# Tuning an antibody Fv against the Veg protein

The target is Veg, a small protein from bacteria of the order Eubacteriales. The site of interest covers several beta strands and the loops beside them.

Target sequence: MAVQQADINRVRASVSGQLGNKVMIQLDRGRNRVDIQEGVIKGAYPSVFTILVDDENEKNPPQLLSFSYADVLTRDIRMKLC

Starting antibody Fv: VH: QVQLQESGPGLVKPSETLSLTCTVSGFSLSSIEWHWVRQAPGKGLEWLGVIHKSGDASYNTPFTSRLTISVDTSKNQFSLKLSSVTAADTAVYYCARIDVLGLDHWGQGTLVTVSS VL: EIVLTQSPDFQSVTPKEKVTITCRASQSVSSFLHWYQQKPDQSPKLLIKHASTLQSGIPSRFSGSGSGTDFTLTINSLEAEDAATYYCQQDLYFLYTFGQGTKLEIK

A model of the two together, with the target as the first chain:
Amino acid sequence: MAVQQADINRVRASVSGQLGNKVMIQLDRGRNRVDIQEGVIKGAYPSVFTILVDDENEKNPPQLLSFSYADVLTRDIRMKLC
Amino acid sequence: QVQLQESGPGLVKPSETLSLTCTVSGFSLSSIEWHWVRQAPGKGLEWLGVIHKSGDASYNTPFTSRLTISVDTSKNQFSLKLSSVTAADTAVYYCARIDVLGLDHWGQGTLVTVSS
Amino acid sequence: EIVLTQSPDFQSVTPKEKVTITCRASQSVSSFLHWYQQKPDQSPKLLIKHASTLQSGIPSRFSGSGSGTDFTLTINSLEAEDAATYYCQQDLYFLYTFGQGTKLEIK
């Protein structure tokens, strides 16, 4: 799937507009494994963004996950605002 | 144990480029953001910018035209270049990193003086 | 751009007293607000992360509270070694910012 810069720019603008907001994220981990997690959009860089998610074990610290805007376009991550 | 150390010249002439390197030891692959912060003598902390492990960076607004941060993950190093310096850029420069939240590891800081 | 304003700028305090430092954000930063201690000629040290979580190795006399725009750092029984400058910092957005600092002196 060819990813165009204009599509990346649209995703970047959308993610940047949602900083601090809660999202449900669905991760395709391959091998028919899909994880669904709630997180907060914490940062938006020019090419990547970060989401803060709580660990499944409440005693562990939260995790900061990184994704490219292209990952949204290829559906490697799917996001829904809460 | 994560350790950060700044290195570079302590004296830079006006209009030239200030260049610093931060060397990280004990570096964890989970660490994804590295920062530069400075502090002018007698003044508060000023955030300069951050670089993601992908090489992507974000800069504080006053510095967007003069500041470049880069990373070399193969050497566990990240660098700062600040062009067209003036006396106002005289400061202690710190590198720092975030594990998840908060700048939990800082270098010792290095004083850079901008003077003729 | 988020401006963090600390109060007071300076405070002279007696050991064993309770000290309260405030940080007000110009817009909500949720709980993405951290506190640092800096002693003279030293690098800053993280005290409190995510508004209220005590960093490992920090004495329990330090605590943090607040969310949104109003945050507080409390030292419940001041020790002499707590003489330092304290900074709040937000990291919710790209334009990370520090407060202007609060200097605590003993006496």

The site includes the target's Leu19 to Lys22, much of the stretch from Val40 to Leu52, and Pro62, Leu64 and Ser66. Tyr45, Pro46 and Ser47 form a loop between strands. Binder residues are marked VH or VL, and numbering runs sequentially along each chain rather than following an antibody scheme.

All structures and effects on binding here are computed, not measured. Each variant is built from and compared with the best design so far, called the working design.

## 1. VH Asp56Met

In CDR-H2, VH Asp56 lies against the target's Tyr45, Pro46 and Ser47. It hydrogen-bonds to the Ser47 side chain and the backbone of Ser47 and Val48. Does methionine here raise, lower or preserve predicted binding?

It lowers it, so the starting design stays. The variant cannot be placed on the target with confidence. A likely reason is that methionine's long, nonpolar side chain cannot replace the aspartate's hydrogen bonds.

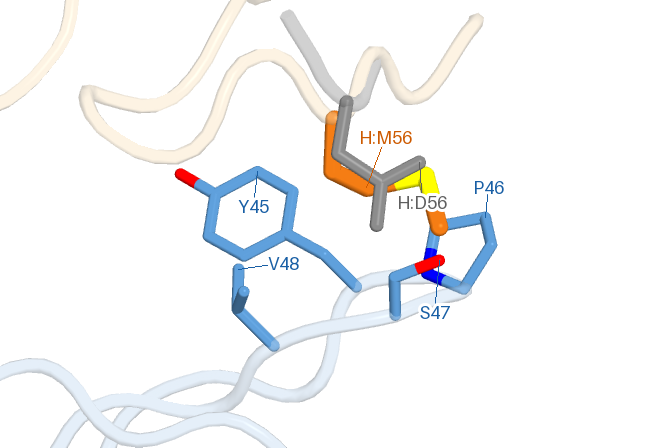
VH Asp56Met is overlaid on the earlier pose, with the old side chain in gray, the new one in orange, and target Tyr45, Pro46, Ser47 and Val48 in blue. In every panel, a dashed line is a polar contact in that particular model; the text goes by what most predictions agree on, which may be fewer bonds.

## 2. VL Phe32Leu

VL Phe32, in CDR-L1, rests on the target's Val40, Lys42 and Leu52. Is the leucine variant predicted to be the better binder?

No, it is predicted to be comparable, and phenylalanine stays. Leucine keeps only the contact with target Leu52, which suggests that the ring's wider reach adds little.

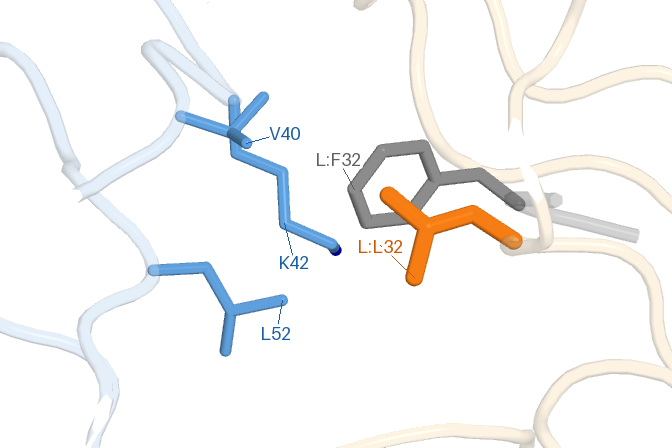
VL Phe32Leu is shown with target Val40, Lys42 and Leu52.

## 3. VH Ser58Val

VH Ser58, in CDR-H2, only grazes the target's Tyr45. Should we worry that valine might wreck binding?

No, it is expected to enhance it, and the change joins the working design. Valine packs against target Tyr45, while VL Leu92 picks up a contact with target Leu19. A branched, nonpolar side chain probably covers the tyrosine ring better than a small hydroxyl does.

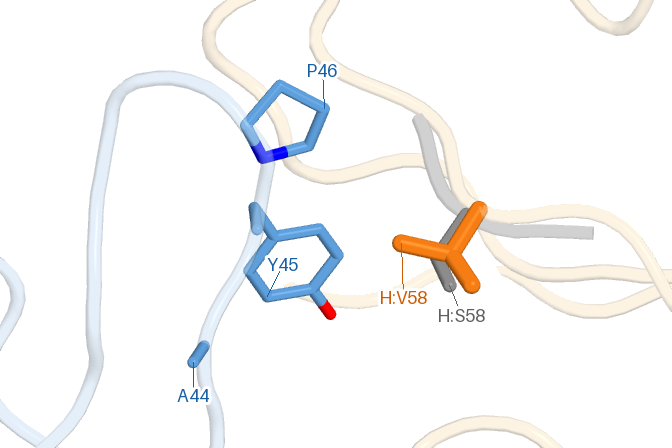
VH Ser58Val is shown with target Ala44, Tyr45 and Pro46.

## 4. VL Ser30Lys + VL Tyr93Leu

VL Ser30, in CDR-L1, has no lasting contact with the target, while VL Tyr93, in CDR-L3, leans on target Leu19. With both changes, would the complex be more or less stable?

It is predicted to be more stable, and both are carried forward. The lysine hydrogen-bonds to the backbone of target Gly20, and the leucine keeps the Leu19 contact. Nearby, VL Leu92 settles on target Gly20 and leaves Leu19, VL Phe32 renews its contact with target Leu52, and VH Leu101 loses target Lys42.

Lysine's longer reach is a plausible source of the gain, but neither change is tested alone, so neither can take the credit.

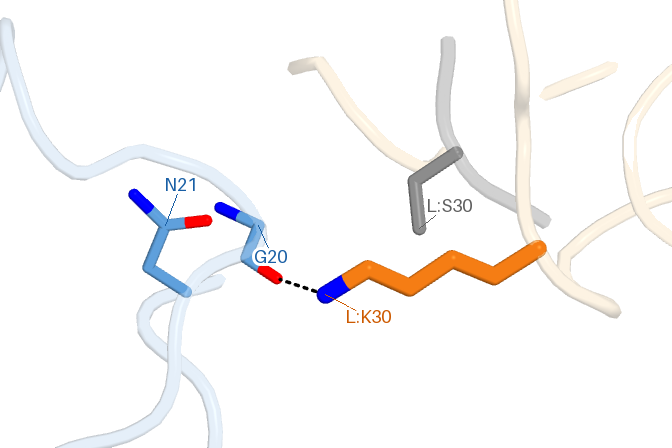
VL Ser30Lys is shown with target Gly20 and Asn21.

## 5. VH Ile51Met

VH Ile51, in CDR-H2, makes only glancing contact with target Tyr45. Is there any binding penalty from methionine?

Yes, a penalty is predicted, and isoleucine stays. Methionine is just as marginal to the interface, but VH Glu33 loses a contact it had with target Leu64. The effect may be indirect, with isoleucine helping to position neighboring binder residues.

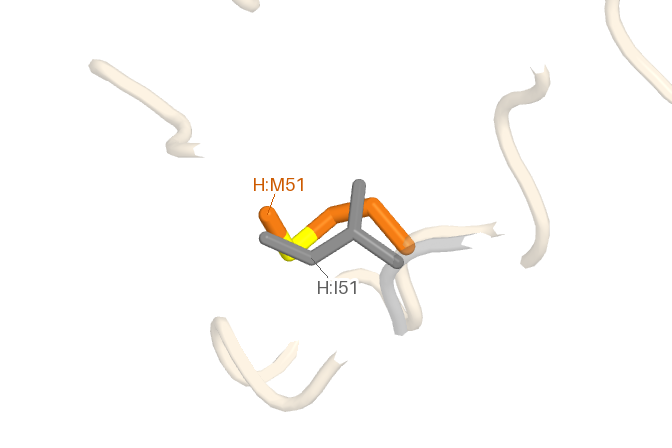
VH Ile51Met is shown with no target residue near enough to draw.

## 6. VH Asp56Ser

VH Asp56 still sits against the target's Tyr45 loop, hydrogen-bonded to Ser47 and the Val48 backbone. Does a small, polar serine make the binder stickier?

No, it is modelled as less sticky, and aspartate stays. Serine still touches Tyr45 and bonds to the side chain and backbone of Ser47. However, it loses the Val48 bond and the packing against Pro46 and Ser47. A shorter, neutral side chain seems to do only part of the job.

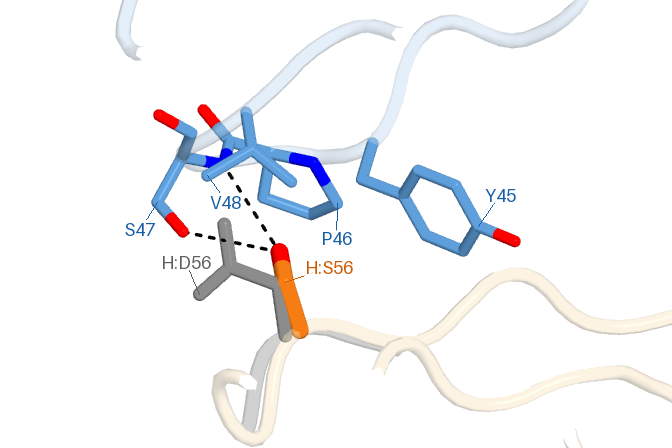
VH Asp56Ser is shown with target Tyr45, Pro46, Ser47 and Val48.

## 7. VH Glu33Tyr + VH His52Tyr

VH Glu33, in CDR-H1, hydrogen-bonds to target Tyr45 and packs against it and Leu64. VH His52, in CDR-H2, touches target Tyr45 and Val48 and hydrogen-bonds to Ser66. Do tyrosines at both positions raise, lower or preserve binding?

They lower predicted binding sharply, and neither is kept. No reliable pose emerges. The larger rings may crowd target Tyr45 and disrupt the hydrogen bonds, though their separate effects are unknown.

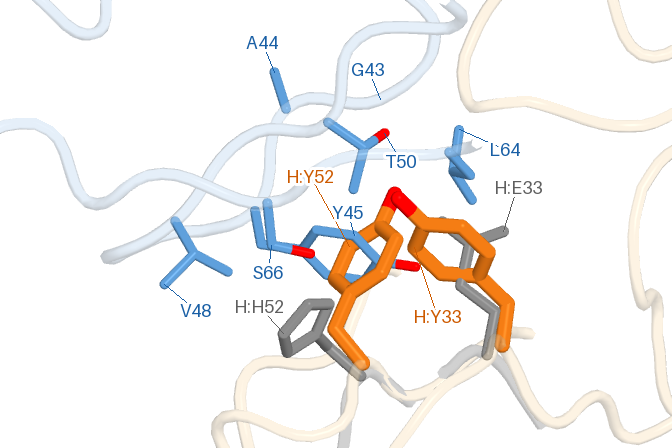
VH Glu33Tyr + VH His52Tyr is overlaid on the earlier pose, among target residues including Tyr45, Val48, Leu64 and Ser66.

## 8. VH Asp56Asn + VL Phe32Gln

VH Asp56 bonds to target Ser47 and Val48, and VL Phe32 currently lies against target Lys42 and Leu52. Is a variant with amides at both positions predicted to be the better binder?

No, it is predicted to be far worse and is dropped. Its placement on the target is uncertain. Asparagine keeps aspartate's shape but loses the charge and swaps an acceptor for a donor, while glutamine brings a polar group toward target Leu52. Either or both could be responsible.

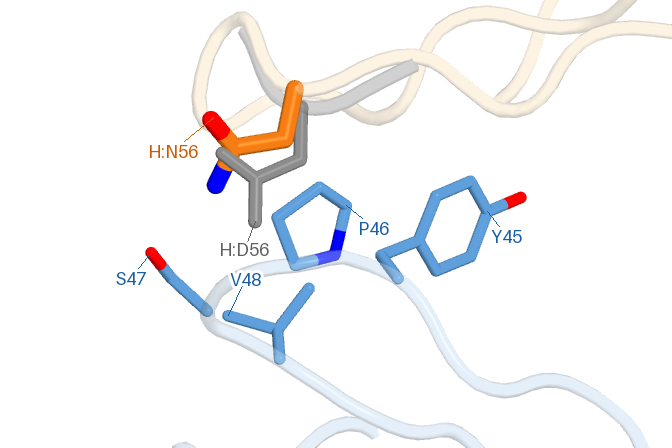
VH Asp56Asn is overlaid on the earlier pose beside target Tyr45, Pro46, Ser47 and Val48.

## 9. VH Asp56Tyr

This change puts an aromatic ring where VH Asp56 meets the target's Tyr45 loop. Is there reason to fear for binding?

Yes, binding is predicted to worsen greatly, so aspartate stays. There is no trustworthy pose to inspect, but tyrosine is probably too bulky to approach the target's backbone as aspartate does.

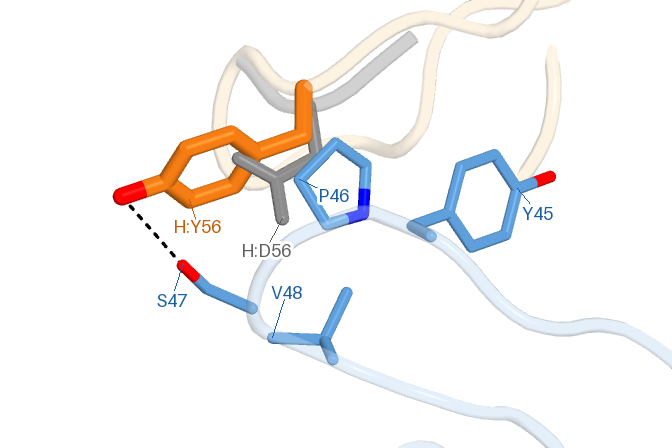
VH Asp56Tyr is shown with target Tyr45, Pro46, Ser47 and Val48.

## 10. VH His52Asn + VL Asp91Gln

VH His52 contacts target Tyr45, Val48 and Ser66. VL Asp91, in CDR-L3, forms a salt bridge with target Lys42 and also hydrogen-bonds to it through its own backbone. Would these changes leave the complex more or less stable?

It is computed to be much less stable, and both are discarded. The variant finds no convincing position on the target. Neutral glutamine cannot form the salt bridge and asparagine lacks histidine's ring, but the pair does not reveal which loss matters more.

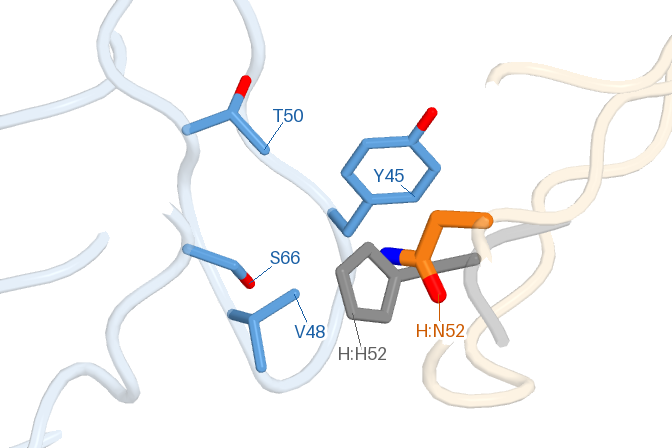
VH His52Asn is shown with target Tyr45, Val48, Thr50 and Ser66.

## 11. VH Ile51Leu

VH Ile51, which only brushes target Tyr45, becomes its isomer leucine. Does that carry a binding penalty?

Yes, the prediction shows one, and isoleucine stays. Leucine brushes Tyr45 too, so the contacts do not explain the result. Since methionine also falls short, isoleucine's beta-branched shape may matter within the binder itself.

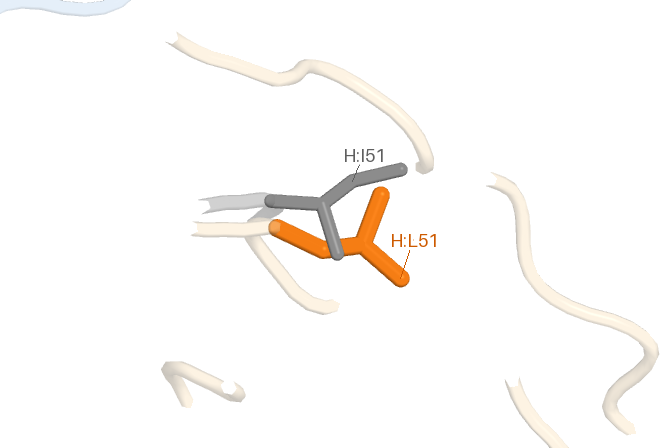
VH Ile51Leu is shown with no target residue in drawing range.

## 12. VH Glu33Ser + VH Ser54Val

VH Glu33 bonds to target Tyr45 and lies against it and Leu64. VH Ser54, in CDR-H2, scarcely reaches target Val48. Does this pair make the binder stickier?

No, it is predicted to be far less sticky, and neither change is kept. The new serine hardly meets Tyr45, the valine makes no consistent target contact, and VH Ile32 loses target Leu64. Losing glutamate's reach and hydrogen bond could explain the drop, although the valine may contribute.

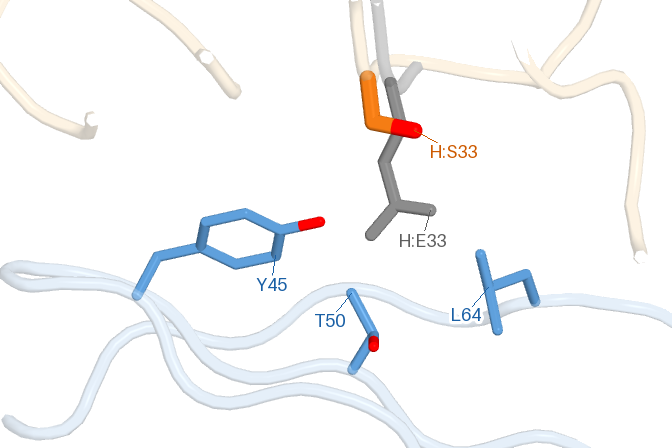
VH Glu33Ser is shown with target Tyr45, Thr50 and Leu64.

## 13. VH Val50Thr

VH Val50, in CDR-H2, presses against target Tyr45. Threonine has nearly the same shape, with a hydroxyl in place of a methyl. Does it raise, lower or preserve binding?

It lowers predicted binding, so valine stays. Threonine still touches Tyr45, but VH Glu33 loses target Leu64. The hydroxyl probably pays a cost for leaving water without gaining a partner on the target.

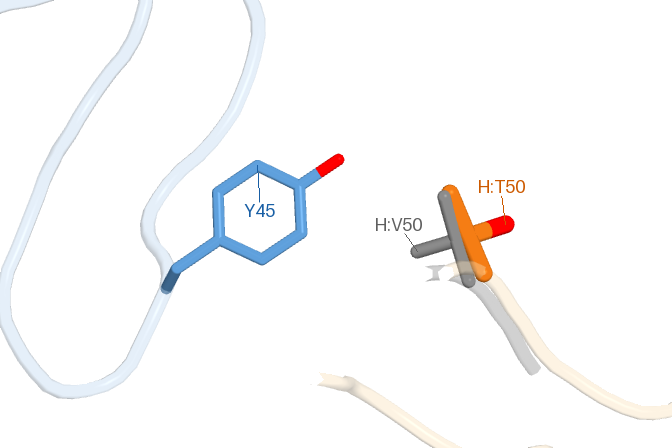
VH Val50Thr is shown with target Tyr45.

## 14. VH Asp56Met

The change from the first variant now goes into a working design carrying VH Val58, VL Lys30 and VL Leu93. VH Asp56 has the same contacts with target Tyr45 through Val48. Is methionine predicted to give the better binder here?

No, it is predicted to be far worse and is set aside. Again there is no dependable pose. The gains elsewhere apparently cannot make up for aspartate's hydrogen bonds.

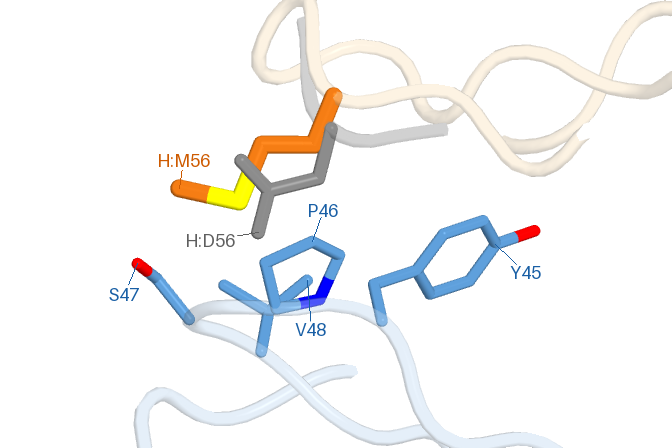
VH Asp56Met is shown with target Tyr45, Pro46, Ser47 and Val48.

## 15. VL Phe94Gln

VL Phe94, in CDR-L3, lies across the target's Gly43, Ala44 and Tyr45. Should we worry about trading its ring for glutamine?

No, binding is predicted to improve, and the change enters the working design. Glutamine keeps the Gly43 contact and exchanges the remaining packing for a hydrogen bond to the Ala44 backbone. Glycine and alanine leave the main chain accessible, which probably suits a polar partner better than a hydrophobic ring.

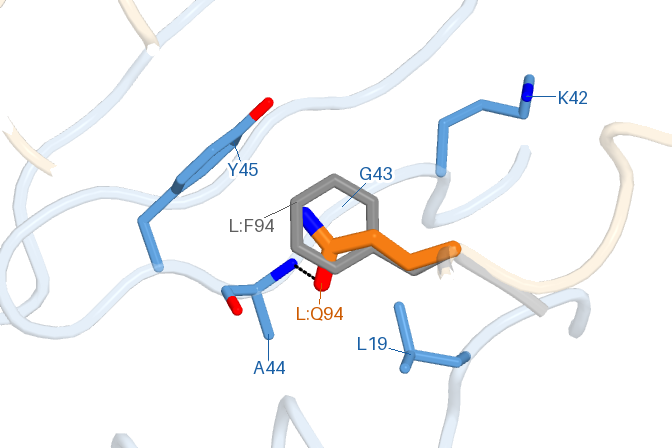
VL Phe94Gln is shown with target Leu19, Lys42, Gly43, Ala44 and Tyr45.

## 16. VH His52Trp + VH Asp56Met

VH His52 touches target Tyr45 and Val48 and bonds to Ser66. VH Asp56 lies along the Tyr45 loop and bonds to Ser47, though no longer to Val48. Would larger side chains at both positions make the complex more or less stable?

It is predicted to be far less stable, and the working design stands. The binding pose is unresolved. Methionine is already unfavorable on its own, so any crowding by tryptophan remains a guess.

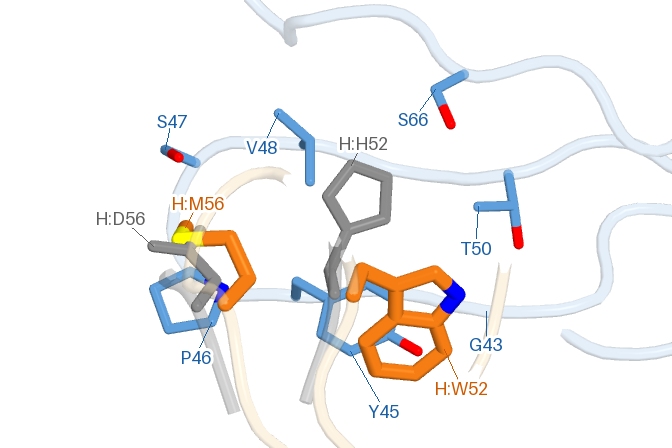
VH His52Trp + VH Asp56Met is overlaid on the earlier pose, among target residues including Tyr45, Ser47, Val48 and Ser66.

## The best design

The best design carries VH Ser58Val + VL Ser30Lys + VL Tyr93Leu + VL Phe94Gln. It is predicted to bind far better than the start, with moderate confidence in the modelled interface.

Final sequence: VH: QVQLQESGPGLVKPSETLSLTCTVSGFSLSSIEWHWVRQAPGKGLEWLGVIHKSGDAVYNTPFTSRLTISVDTSKNQFSLKLSSVTAADTAVYYCARIDVLGLDHWGQGTLVTVSS VL: EIVLTQSPDFQSVTPKEKVTITCRASQSVKSFLHWYQQKPDQSPKLLIKHASTLQSGIPSRFSGSGSGTDFTLTINSLEAEDAATYYCQQDLLQLYTFGQGTKLEIK

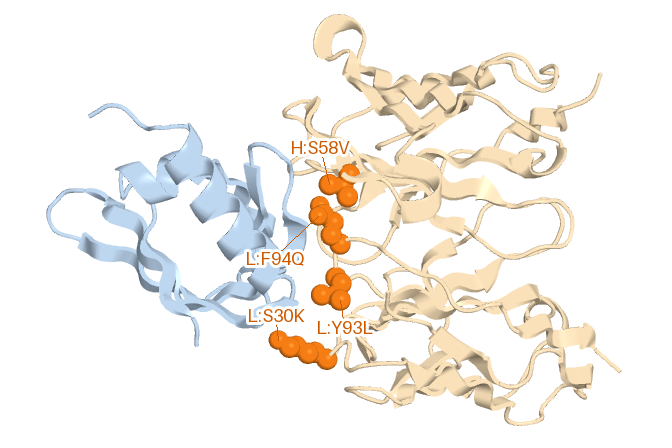
The whole final complex is shown with the target in pale blue, the binder in pale orange, and side chains that differ from the start as orange spheres.

## What Veg wants from a binder

The predictions favor a binder that surrounds target Tyr45. Small, nonpolar VH Val50 and VH Val58 pack against it, while VH Glu33 offers a hydrogen bond and VH His52 reaches on to target Ser66. The clearest preference is for VH Asp56, whose short, acidic side chain bonds to target Ser47.

Along the neighboring strands, the predictions favor polar side chains that reach the target's backbone: VL Gln94 at Ala44 and possibly VL Lys30 at Gly20. VL Asp91 supplies a negative charge opposite target Lys42. Support for VH Glu33, VH His52, VL Lys30 and VL Asp91 comes only from paired changes.

Hydrophobic residues complete the modelled interface. VH Ile32 meets target Leu64, VH Val100 meets Pro62, and VL Leu93 meets Leu19. VH Leu101 and VL Phe32 share target Leu52, and leucine serves about as well as that phenylalanine.

The predictions argue against replacing VH Asp56, adding polarity at VH Val50, or reshaping VH Ile51, even though it hardly meets the target. More tentatively, they disfavor enlarging or trimming VH Glu33 and VH His52, or giving up the salt bridge to target Lys42.